# A nanobody against a carp pyrin domain

A glutamate, the first of an adjacent pair on a helix, sat in the middle of the site considered here, with a proline just before it and a lysine about one turn further on. It belonged to a pyrin domain-containing protein from the common carp, Cyprinus carpio, and the binder facing it was a 112-residue nanobody (VHH). Every structure and outcome described here was computed, so statements about binding are predictions that no measurement has checked.

Target sequence: MAYVSEQHLAALDDLDTDKLKRFKWRLKNHYCLSSAALEKADAPDTVDLMMKRFGPEEAVKISVEILRKMNQNHVAEQLEDKHKQTGNRLMLKLSL

Starting nanobody: EVQLVESGGGLVQAGGSLRLSCVASGIISESNYLAWYRQPPGNERDWVATISLGIPEYADSVKGRFTVSRDNAKNTLYLQMNSLEPEDTATYYCWDKNRRIWGQGTLVTVSS

Modelled complex:
């Protein structure tokens, strides 16, 4: 949980204030995360709200989708790749 | 078509315990991403706990009080809920990400 949240935060920290505002708009309008707290949320607050609502796997998936829709493809790819690497390490541990 | 059926909900006093069950009508495997969500009255459905590849994860609000587990031989997901608080009052749903199916829910009411 903490490791996934840090990867997720790193992706949102790459967004400037305007891009984060646009990211939150898509959360509200396309994923129905409607909260007064979201309107004033910074990047860590946004990660926390998404984790509470969606859980760790879905929160990352949704962020990757939004980032791609915003043409933040490098950030989206980095987040998706790091998330897959975490899952692969867990799979490797279980097979050892 | 696989179905998920939750059971075990009810009325309990604060500080009490309940164990929820979610029985799948089809086979579930360790690679299935299974989760519990809850929807308090008048609120949105929020994540509670997940188990995948034998590894559980918990929302901060339930850590140390709730335990998710599974019995693959019975195709059943469990949620052991201890030290219940009135804020835990909600309809609890199980979810299978791989099949994208929800159960119908079981109501838990925690009275003070």
């Amino acid at each position: 949980m903490a490791y996934v949240s840090e990867q997720h935060l790193a992706a949102l920290d790459d967004l400037d204030t305007d891009k984060l505002k646009r990211f939150k708009w898509r959360l509200k309008n396309h994923y129905c995360l409607s909260s007064a707290a979201l309107e004033k949320a910074d990047a860590p607050d946004t990660v926390d709200l998404m984790m509470k609502r969606f859980g760790p796997e879905e929160a990352v998936k949704i962020s990757v989708e939004i980032l791609r829709k915003m043409n933040q493809n490098h950030v989206a790819e980095q987040l998706e790749d790091k998330h897959k690497q975490t899952g692969n390490r867990l799979m490797l541990k279980l097979s050892l | 078509e696989v179905q998920l059926v939750e059971s075990g909900g009810g009325l309990v006093q604060a500080g009490g315990s309940l164990r929820l069950s979610c029985v799948a009508s089809g086979i579930i495997s360790e690679s299935n991403y299974l989760a519990w969500y809850r929807q308090p009255p008048g609120n949105e459905r929020d994540w509670v706990a997940t188990i995948s590849l034998g590894i559980p994860e918990y929302a901060d609000s339930v850590k140390g009080r709730f335990t998710v587990s599974r019995d693959n031989a019975k195709n059943t997901l469990y949620l052991q809920m201890n030290s219940l608080e009135p804020e835990d009052t909600a309809t609890y749903y199980c979810w299978d990400k791989n099949r994208r199916i929800w159960g119908q829910g079981t109501l838990v009411t925690v009275s003070s």

Residues are numbered sequentially along each chain, without an antibody numbering scheme. The central glutamate was target Glu57, and the nanobody happened to have a Glu57 of its own.

In the starting model, the nanobody's framework residues Tyr37, Glu44, Arg45 and Trp47 held the target stretch from Lys52 to Pro56, largely through backbone hydrogen bonds. From CDR2, Leu53 and Ile55 lay against target Leu90, Met91 and Leu94. Tyr33 of CDR1 rested on target Glu57, while CDR3 faced the helix carrying Glu57, Glu58 and Lys61. Each mutant carried one mutation in the nanobody and was compared with the incumbent, the best design up to that point.

## CDR3 along the charged helix

K97I, in CDR3, gave a higher predicted affinity and became the incumbent. The original lysine had formed salt bridges with target Glu57 and Glu58, whereas isoleucine lay against Glu57 and Lys61. Elsewhere, binder Leu53 lost touch with target Leu94, and binder Arg100 gained salt bridges to target Glu58 and Glu65. Charged residues have greasy stems as well as charged tips, and isoleucine plausibly made use of those stems while leaving Glu58 free for the arginine.

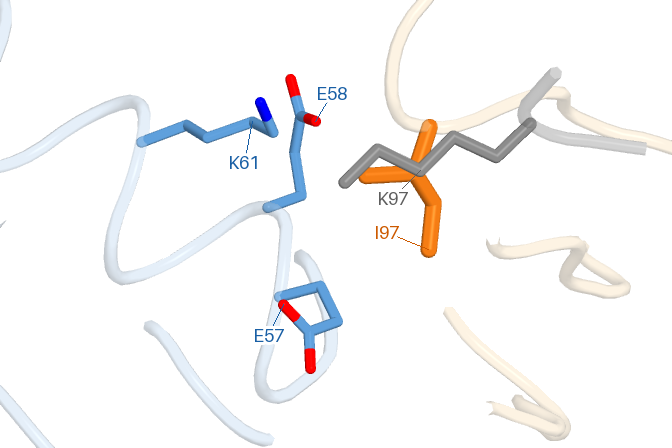
K97I beside target Glu57, Glu58 and Lys61, with the old side chain in gray, the new one in orange and the target's residues in blue. These views use one predicted model apiece and draw its polar contacts as dashes; only those that persist from model to model count as bonds in the text.

With R100D, further along CDR3, predicted affinity was far lower. The arginine had paired with target Glu58 and Glu65, and the aspartate mutant could not be placed on the target with confidence. A likely reason is that the mutation removed those attractions and brought a negative charge toward an already acidic patch.

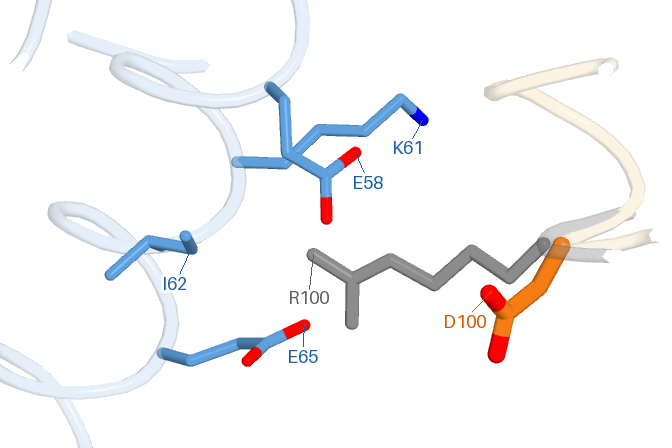
R100D laid onto the earlier design's pose, with target Glu58, Lys61, Ile62 and Glu65.

R100Y also left predicted affinity far below the incumbent's. Again no reliable arrangement of the complex emerged. Tyrosine is large and can donate a hydrogen bond, but it is uncharged, which suggested that bulk could not stand in for arginine's pairing with target Glu58 and Glu65.

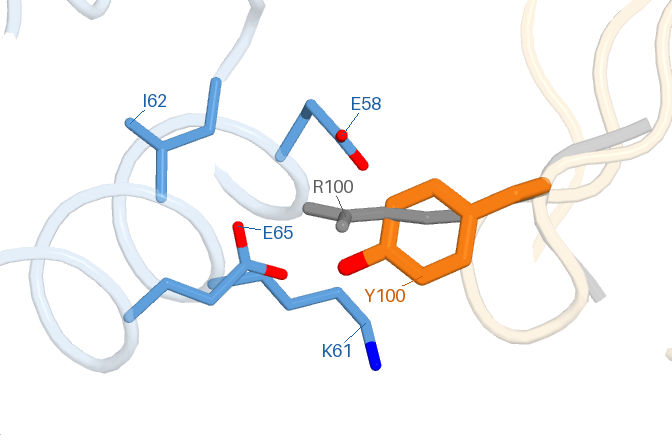
R100Y superimposed on the earlier design's pose, near target Glu58, Lys61, Ile62 and Glu65.

## CDR1 and CDR3 around the glutamate pair

Predicted affinity was lower for Y33H, in CDR1. Tyrosine had rested against target Glu57, while the smaller histidine ring only grazed it. The loss of that close fit may account for the result.

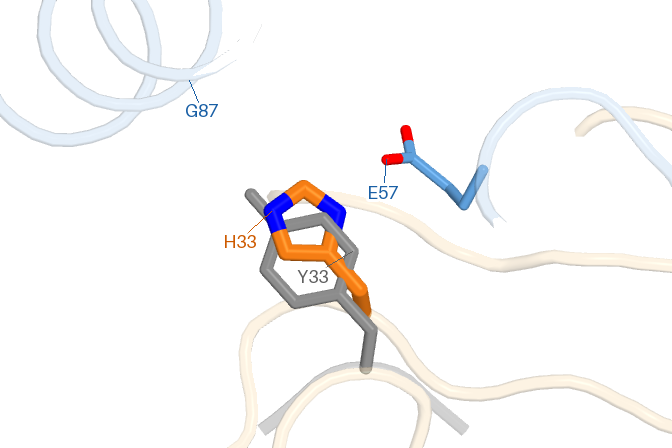
Y33H with target Glu57 and Gly87.

The CDR3 mutation N98Q left predicted affinity about the same, and the incumbent stayed. Asparagine and glutamine both merely brushed target Lys61, so lengthening the amide side chain by one carbon found nothing new to hold.

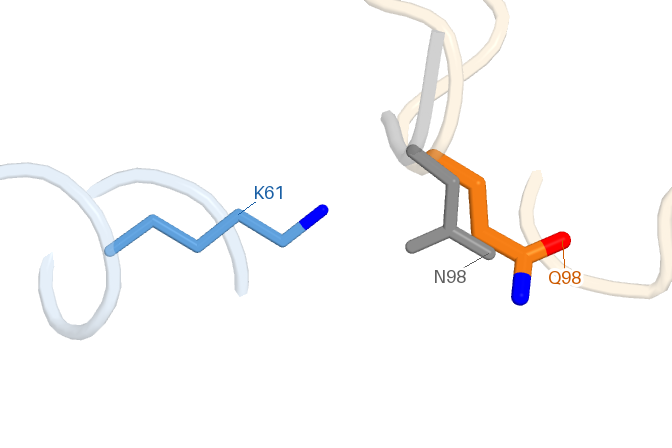
N98Q next to target Lys61.

R100K lowered predicted affinity. Although lysine kept the positive charge, it made no lasting contact with the target, where arginine had bridged to Glu58 and Glu65. Arginine's broad guanidinium group reaches further and donates hydrogen bonds in several directions, so geometry appeared to matter here along with charge.

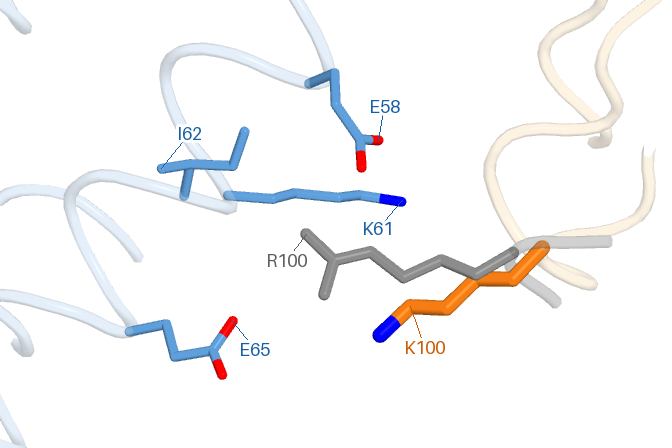
R100K with target Glu58, Lys61, Ile62 and Glu65.

For Y33K, predicted affinity was lower than the incumbent's. Lysine lay against target Glu57 as tyrosine had, and even added a salt bridge to it, so the contacts alone did not explain the decline. One possibility is that the ion pair failed to repay the cost of stripping water from a charged, flexible side chain.

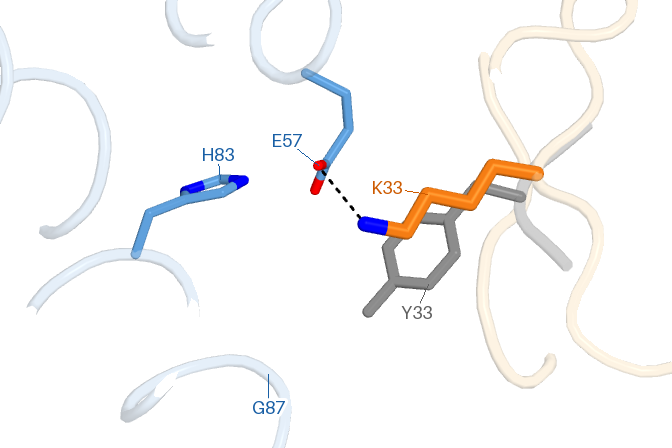
Y33K among target Glu57, His83 and Gly87.

I97Y brought a large drop in predicted affinity. Isoleucine had fitted against target Glu57 and Lys61, but with tyrosine the prediction settled on no trustworthy complex. The ring may have been too bulky for this spot, though there was no dependable structure in which to check.

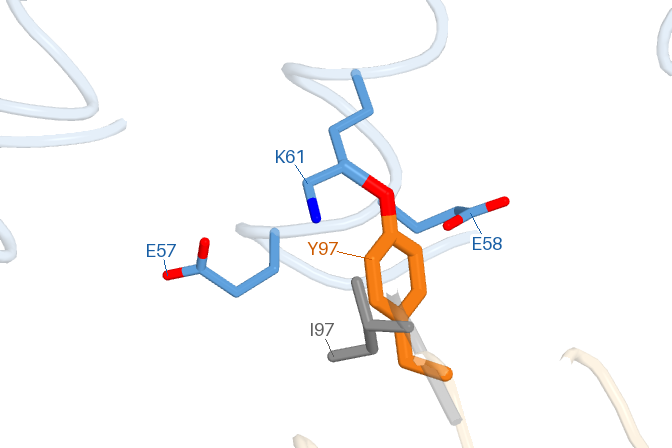
I97Y with target Glu57, Glu58 and Lys61.

## CDR3 facing Glu58 and Lys61

W95Y, near the start of CDR3, raised predicted affinity and joined K97I in the incumbent. Tryptophan had simply leaned on target Glu58. Tyrosine kept that contact and added a hydrogen bond to it, and binder Ser52 in CDR2 gained a hydrogen bond to target Glu57. A hydroxyl is a good donor for a carboxylate, so a polar link to Glu58 was a reasonable source of the improvement.

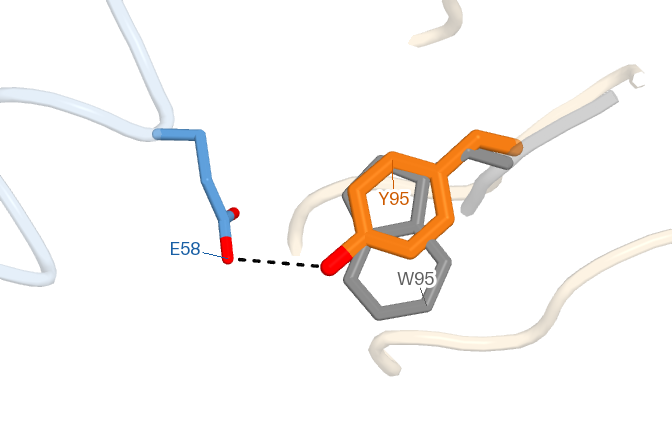
W95Y beside target Glu58.

Predicted affinity fell sharply with I97R. In the incumbent, Ile97 sat against target Glu57 and its backbone hydrogen-bonded to target Lys61; the arginine mutant yielded no convincing bound structure. The nearby glutamates might have seemed to invite a positive charge, yet both lysine and arginine had now fared worse than isoleucine. The position seemed to prefer something compact and nonpolar.

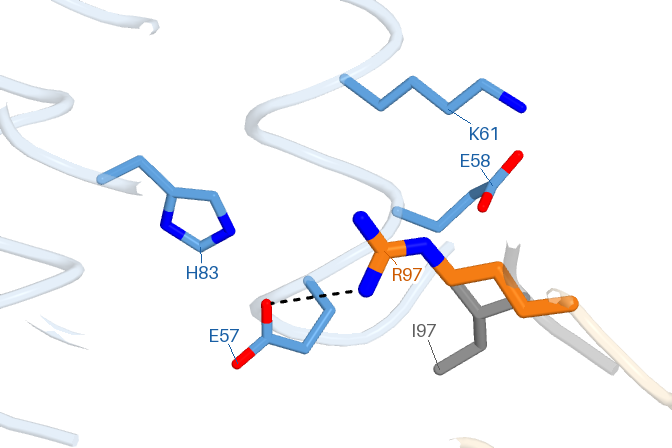
I97R with target Glu57, Glu58, Lys61 and His83.

The I97Q mutant had a lower predicted affinity. Glutamine preserved isoleucine's contact with target Glu57 and the backbone bond to Lys61, and it also touched Glu58 and hydrogen-bonded to the backbone of Glu57. Binder Ser52, however, lost its bond to target Glu57. The added contacts did not translate into a gain, which again fitted a preference for a small hydrophobic side chain at position 97.

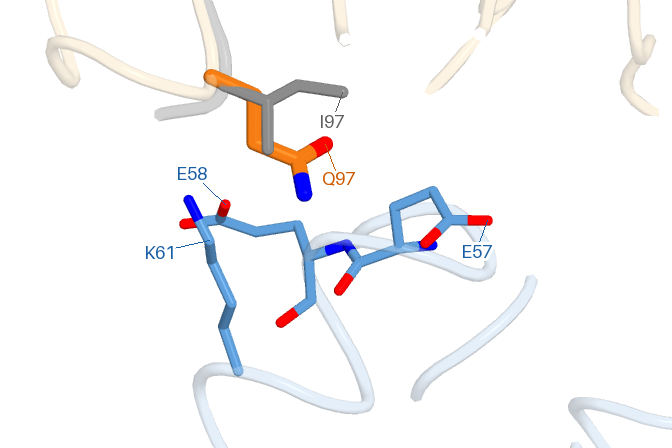
I97Q against target Glu57, Glu58 and Lys61.

N98D made no appreciable difference to predicted affinity and was not kept. Like asparagine, aspartate only skimmed target Lys61, and no salt bridge formed despite the opposite charges. The hydrogen bond from binder Ser52 to target Glu57 disappeared without evident cost, a warning against blaming outcomes on that bond alone.

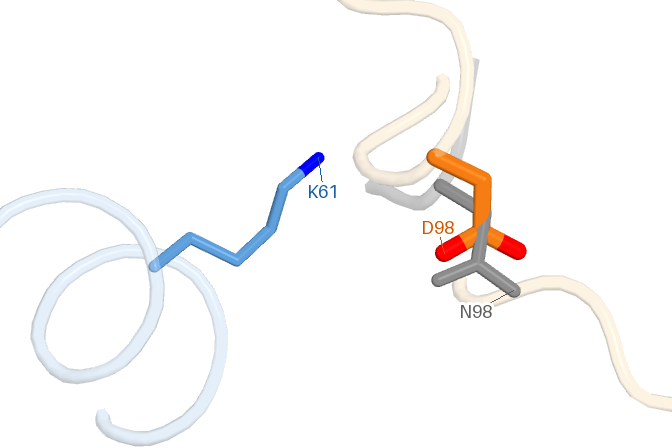
N98D near target Lys61.

After Y95K, predicted affinity was essentially unchanged, so tyrosine remained. A salt bridge to target Glu58 replaced the tyrosine's hydrogen bond and ring contact. The backbone of binder Asn98 gained a hydrogen bond to target Lys61, while binder Ser52 lost its bond to target Glu57. Position 95 apparently accepted either a neutral or a charged partner for Glu58.

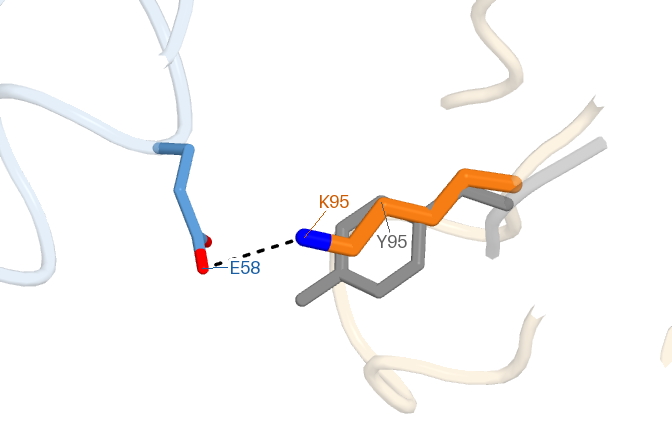
Y95K with target Glu58.

## The three loops across the site

N32Y, in CDR1, produced about the same predicted affinity and was set aside. Neither asparagine nor tyrosine engaged the target consistently, so the larger side chain added no dependable contact.

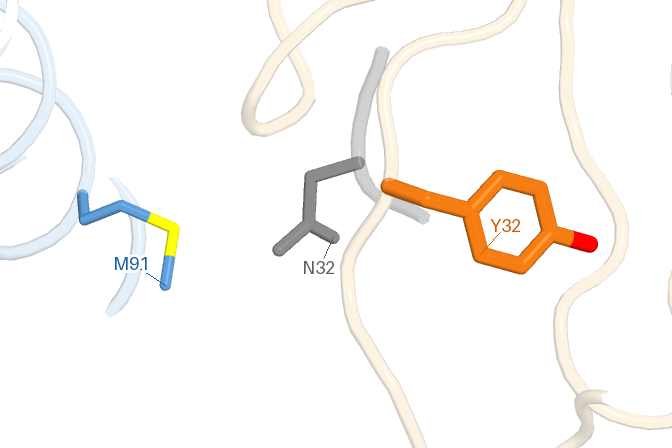
N32Y with target Met91.

Predicted affinity came out lower for S52K, in CDR2. Serine's hydrogen bond to target Glu57 gave way to a lysine that lay along that glutamate and formed a salt bridge with it. Meanwhile, binder Tyr33 lost contact with target Glu57 and binder Leu53 with target Gly87, although binder Arg100 was no longer close to the like-charged target Lys61. The long side chain probably won its ion pair by displacing its neighbors.

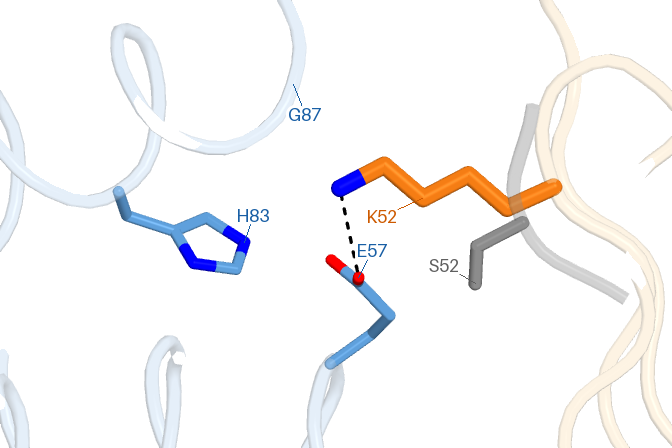
S52K with target Glu57, His83 and Gly87.

E57Q, at the nanobody's own Glu57 in CDR2, gave a higher predicted affinity and was carried forward with K97I and W95Y. The glutamate had hydrogen-bonded to the backbone of target Met1 and touched target Pro56, but it also sat near the negative charge of target Glu57. Glutamine kept the useful contacts and settled against Met1 as well. Since the two side chains are almost the same shape, relief of charge repulsion was the likeliest explanation.

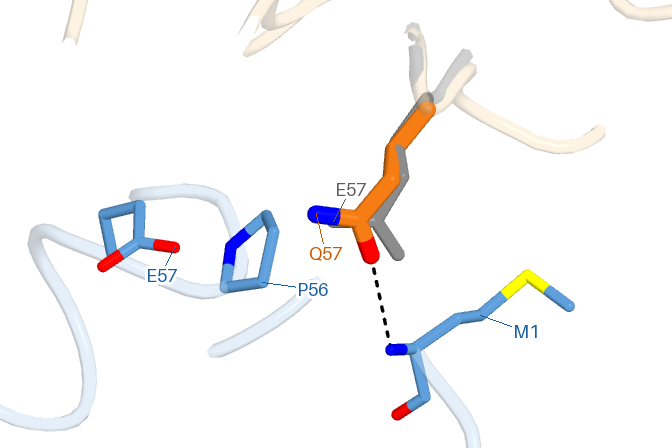
The binder's E57Q with target Met1, Pro56 and Glu57.

I55T, also in CDR2, reduced predicted affinity. Isoleucine had nestled against target Leu90, whereas the smaller, more polar threonine kept no regular contact. Binder Trp47 also lost its backbone bond to target Lys52, and binder Ser52 and Leu53 parted from target Glu57 and Gly87, respectively. The hydrophobic contact may have helped to seat this side of the nanobody.

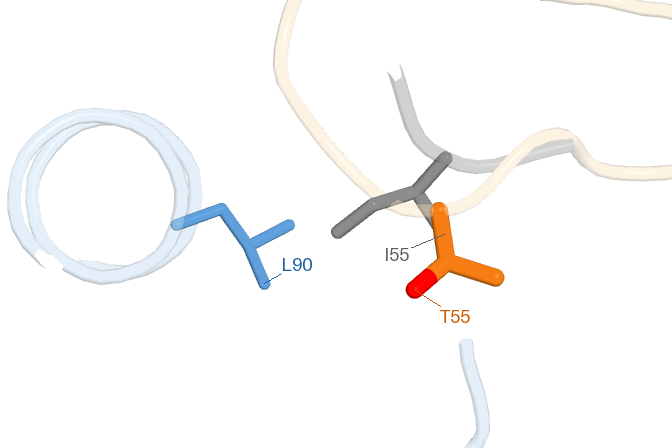
I55T next to target Leu90.

Back in CDR3, R100Q gave a lower predicted affinity. Glutamine removed the like-charge encounter with target Lys61, but it forfeited the salt bridges to Glu58 and Glu65 and made only glancing contact with Glu58. The same Trp47, Ser52 and Leu53 contacts vanished as in the preceding mutant. Arginine's attraction to the glutamates seemed to outweigh any repulsion from the lysine.

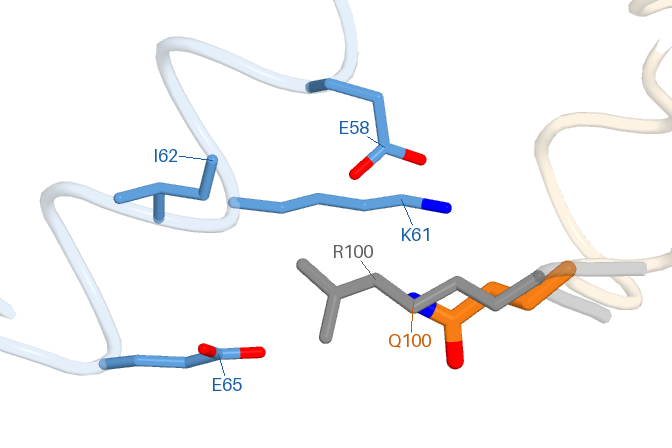
R100Q with target Glu58, Lys61, Ile62 and Glu65.

With Y33T, in CDR1, predicted affinity held roughly level, and the incumbent was retained. Threonine sat against target Glu57 as tyrosine had. The contacts of binder Ser52 with target Glu57 and binder Leu53 with target Gly87 lapsed, as did binder Gln57's hydrogen bond to target Met1, with no evident penalty. Taken with the histidine and lysine mutants, this suggested that position 33 needed an uncharged side chain in close contact with the glutamate, but not necessarily a ring.

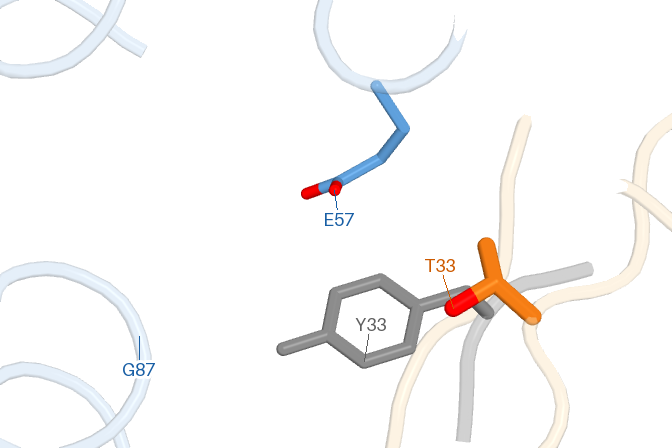
Y33T with target Glu57 and Gly87.

## The interface as a whole

The best design overall was W95Y+K97I+E57Q. Its predicted affinity was far higher than that of the starting nanobody, although confidence in the modelled interface was only moderate.

Final nanobody: EVQLVESGGGLVQAGGSLRLSCVASGIISESNYLAWYRQPPGNERDWVATISLGIPQYADSVKGRFTVSRDNAKNTLYLQMNSLEPEDTATYYCYDINRRIWGQGTLVTVSS

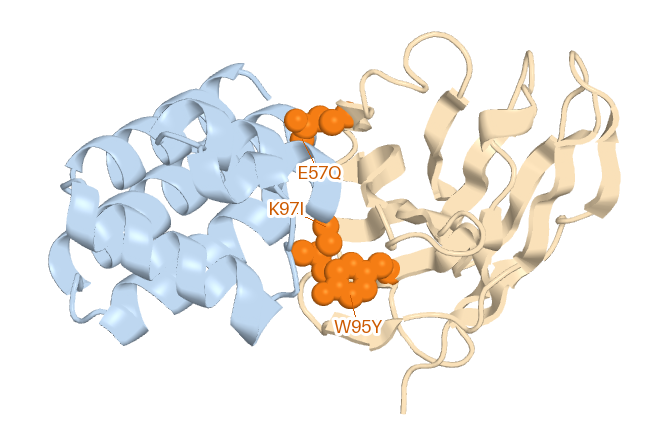
The whole final complex, with the target in pale blue, the binder in pale orange and the side chains that differ from the start as orange spheres.

Along the target's charged helix, the predictions favored arginine at binder position 100 to span Glu58 and Glu65, and tyrosine or lysine at 95 for a polar link to Glu58. Around target Glu57 they favored uncharged binder residues: compact, hydrophobic isoleucine at 97, tyrosine or threonine at 33, serine at 52, and glutamine at 57, where it also met target Met1 and Pro56. Hydrophobic Ile55 was preferred to threonine against target Leu90, while binder positions 32 and 98 were indifferent to the changes tried. Binder Leu53 and the framework residues Tyr37, Glu44, Asp46 and Trp47 also carried the modelled interface, but were never mutated, so their preferences remained untested.

The predictions argued against replacing Arg100, putting a bulky or polar side chain at binder position 97, or leaving a negative charge near target Glu57. They argued equally against answering that glutamate with a positive charge at binder position 33, 52 or 97. On this acidic surface, they favored positive charge directed toward Glu58 and Glu65, and a close, neutral fit around Glu57.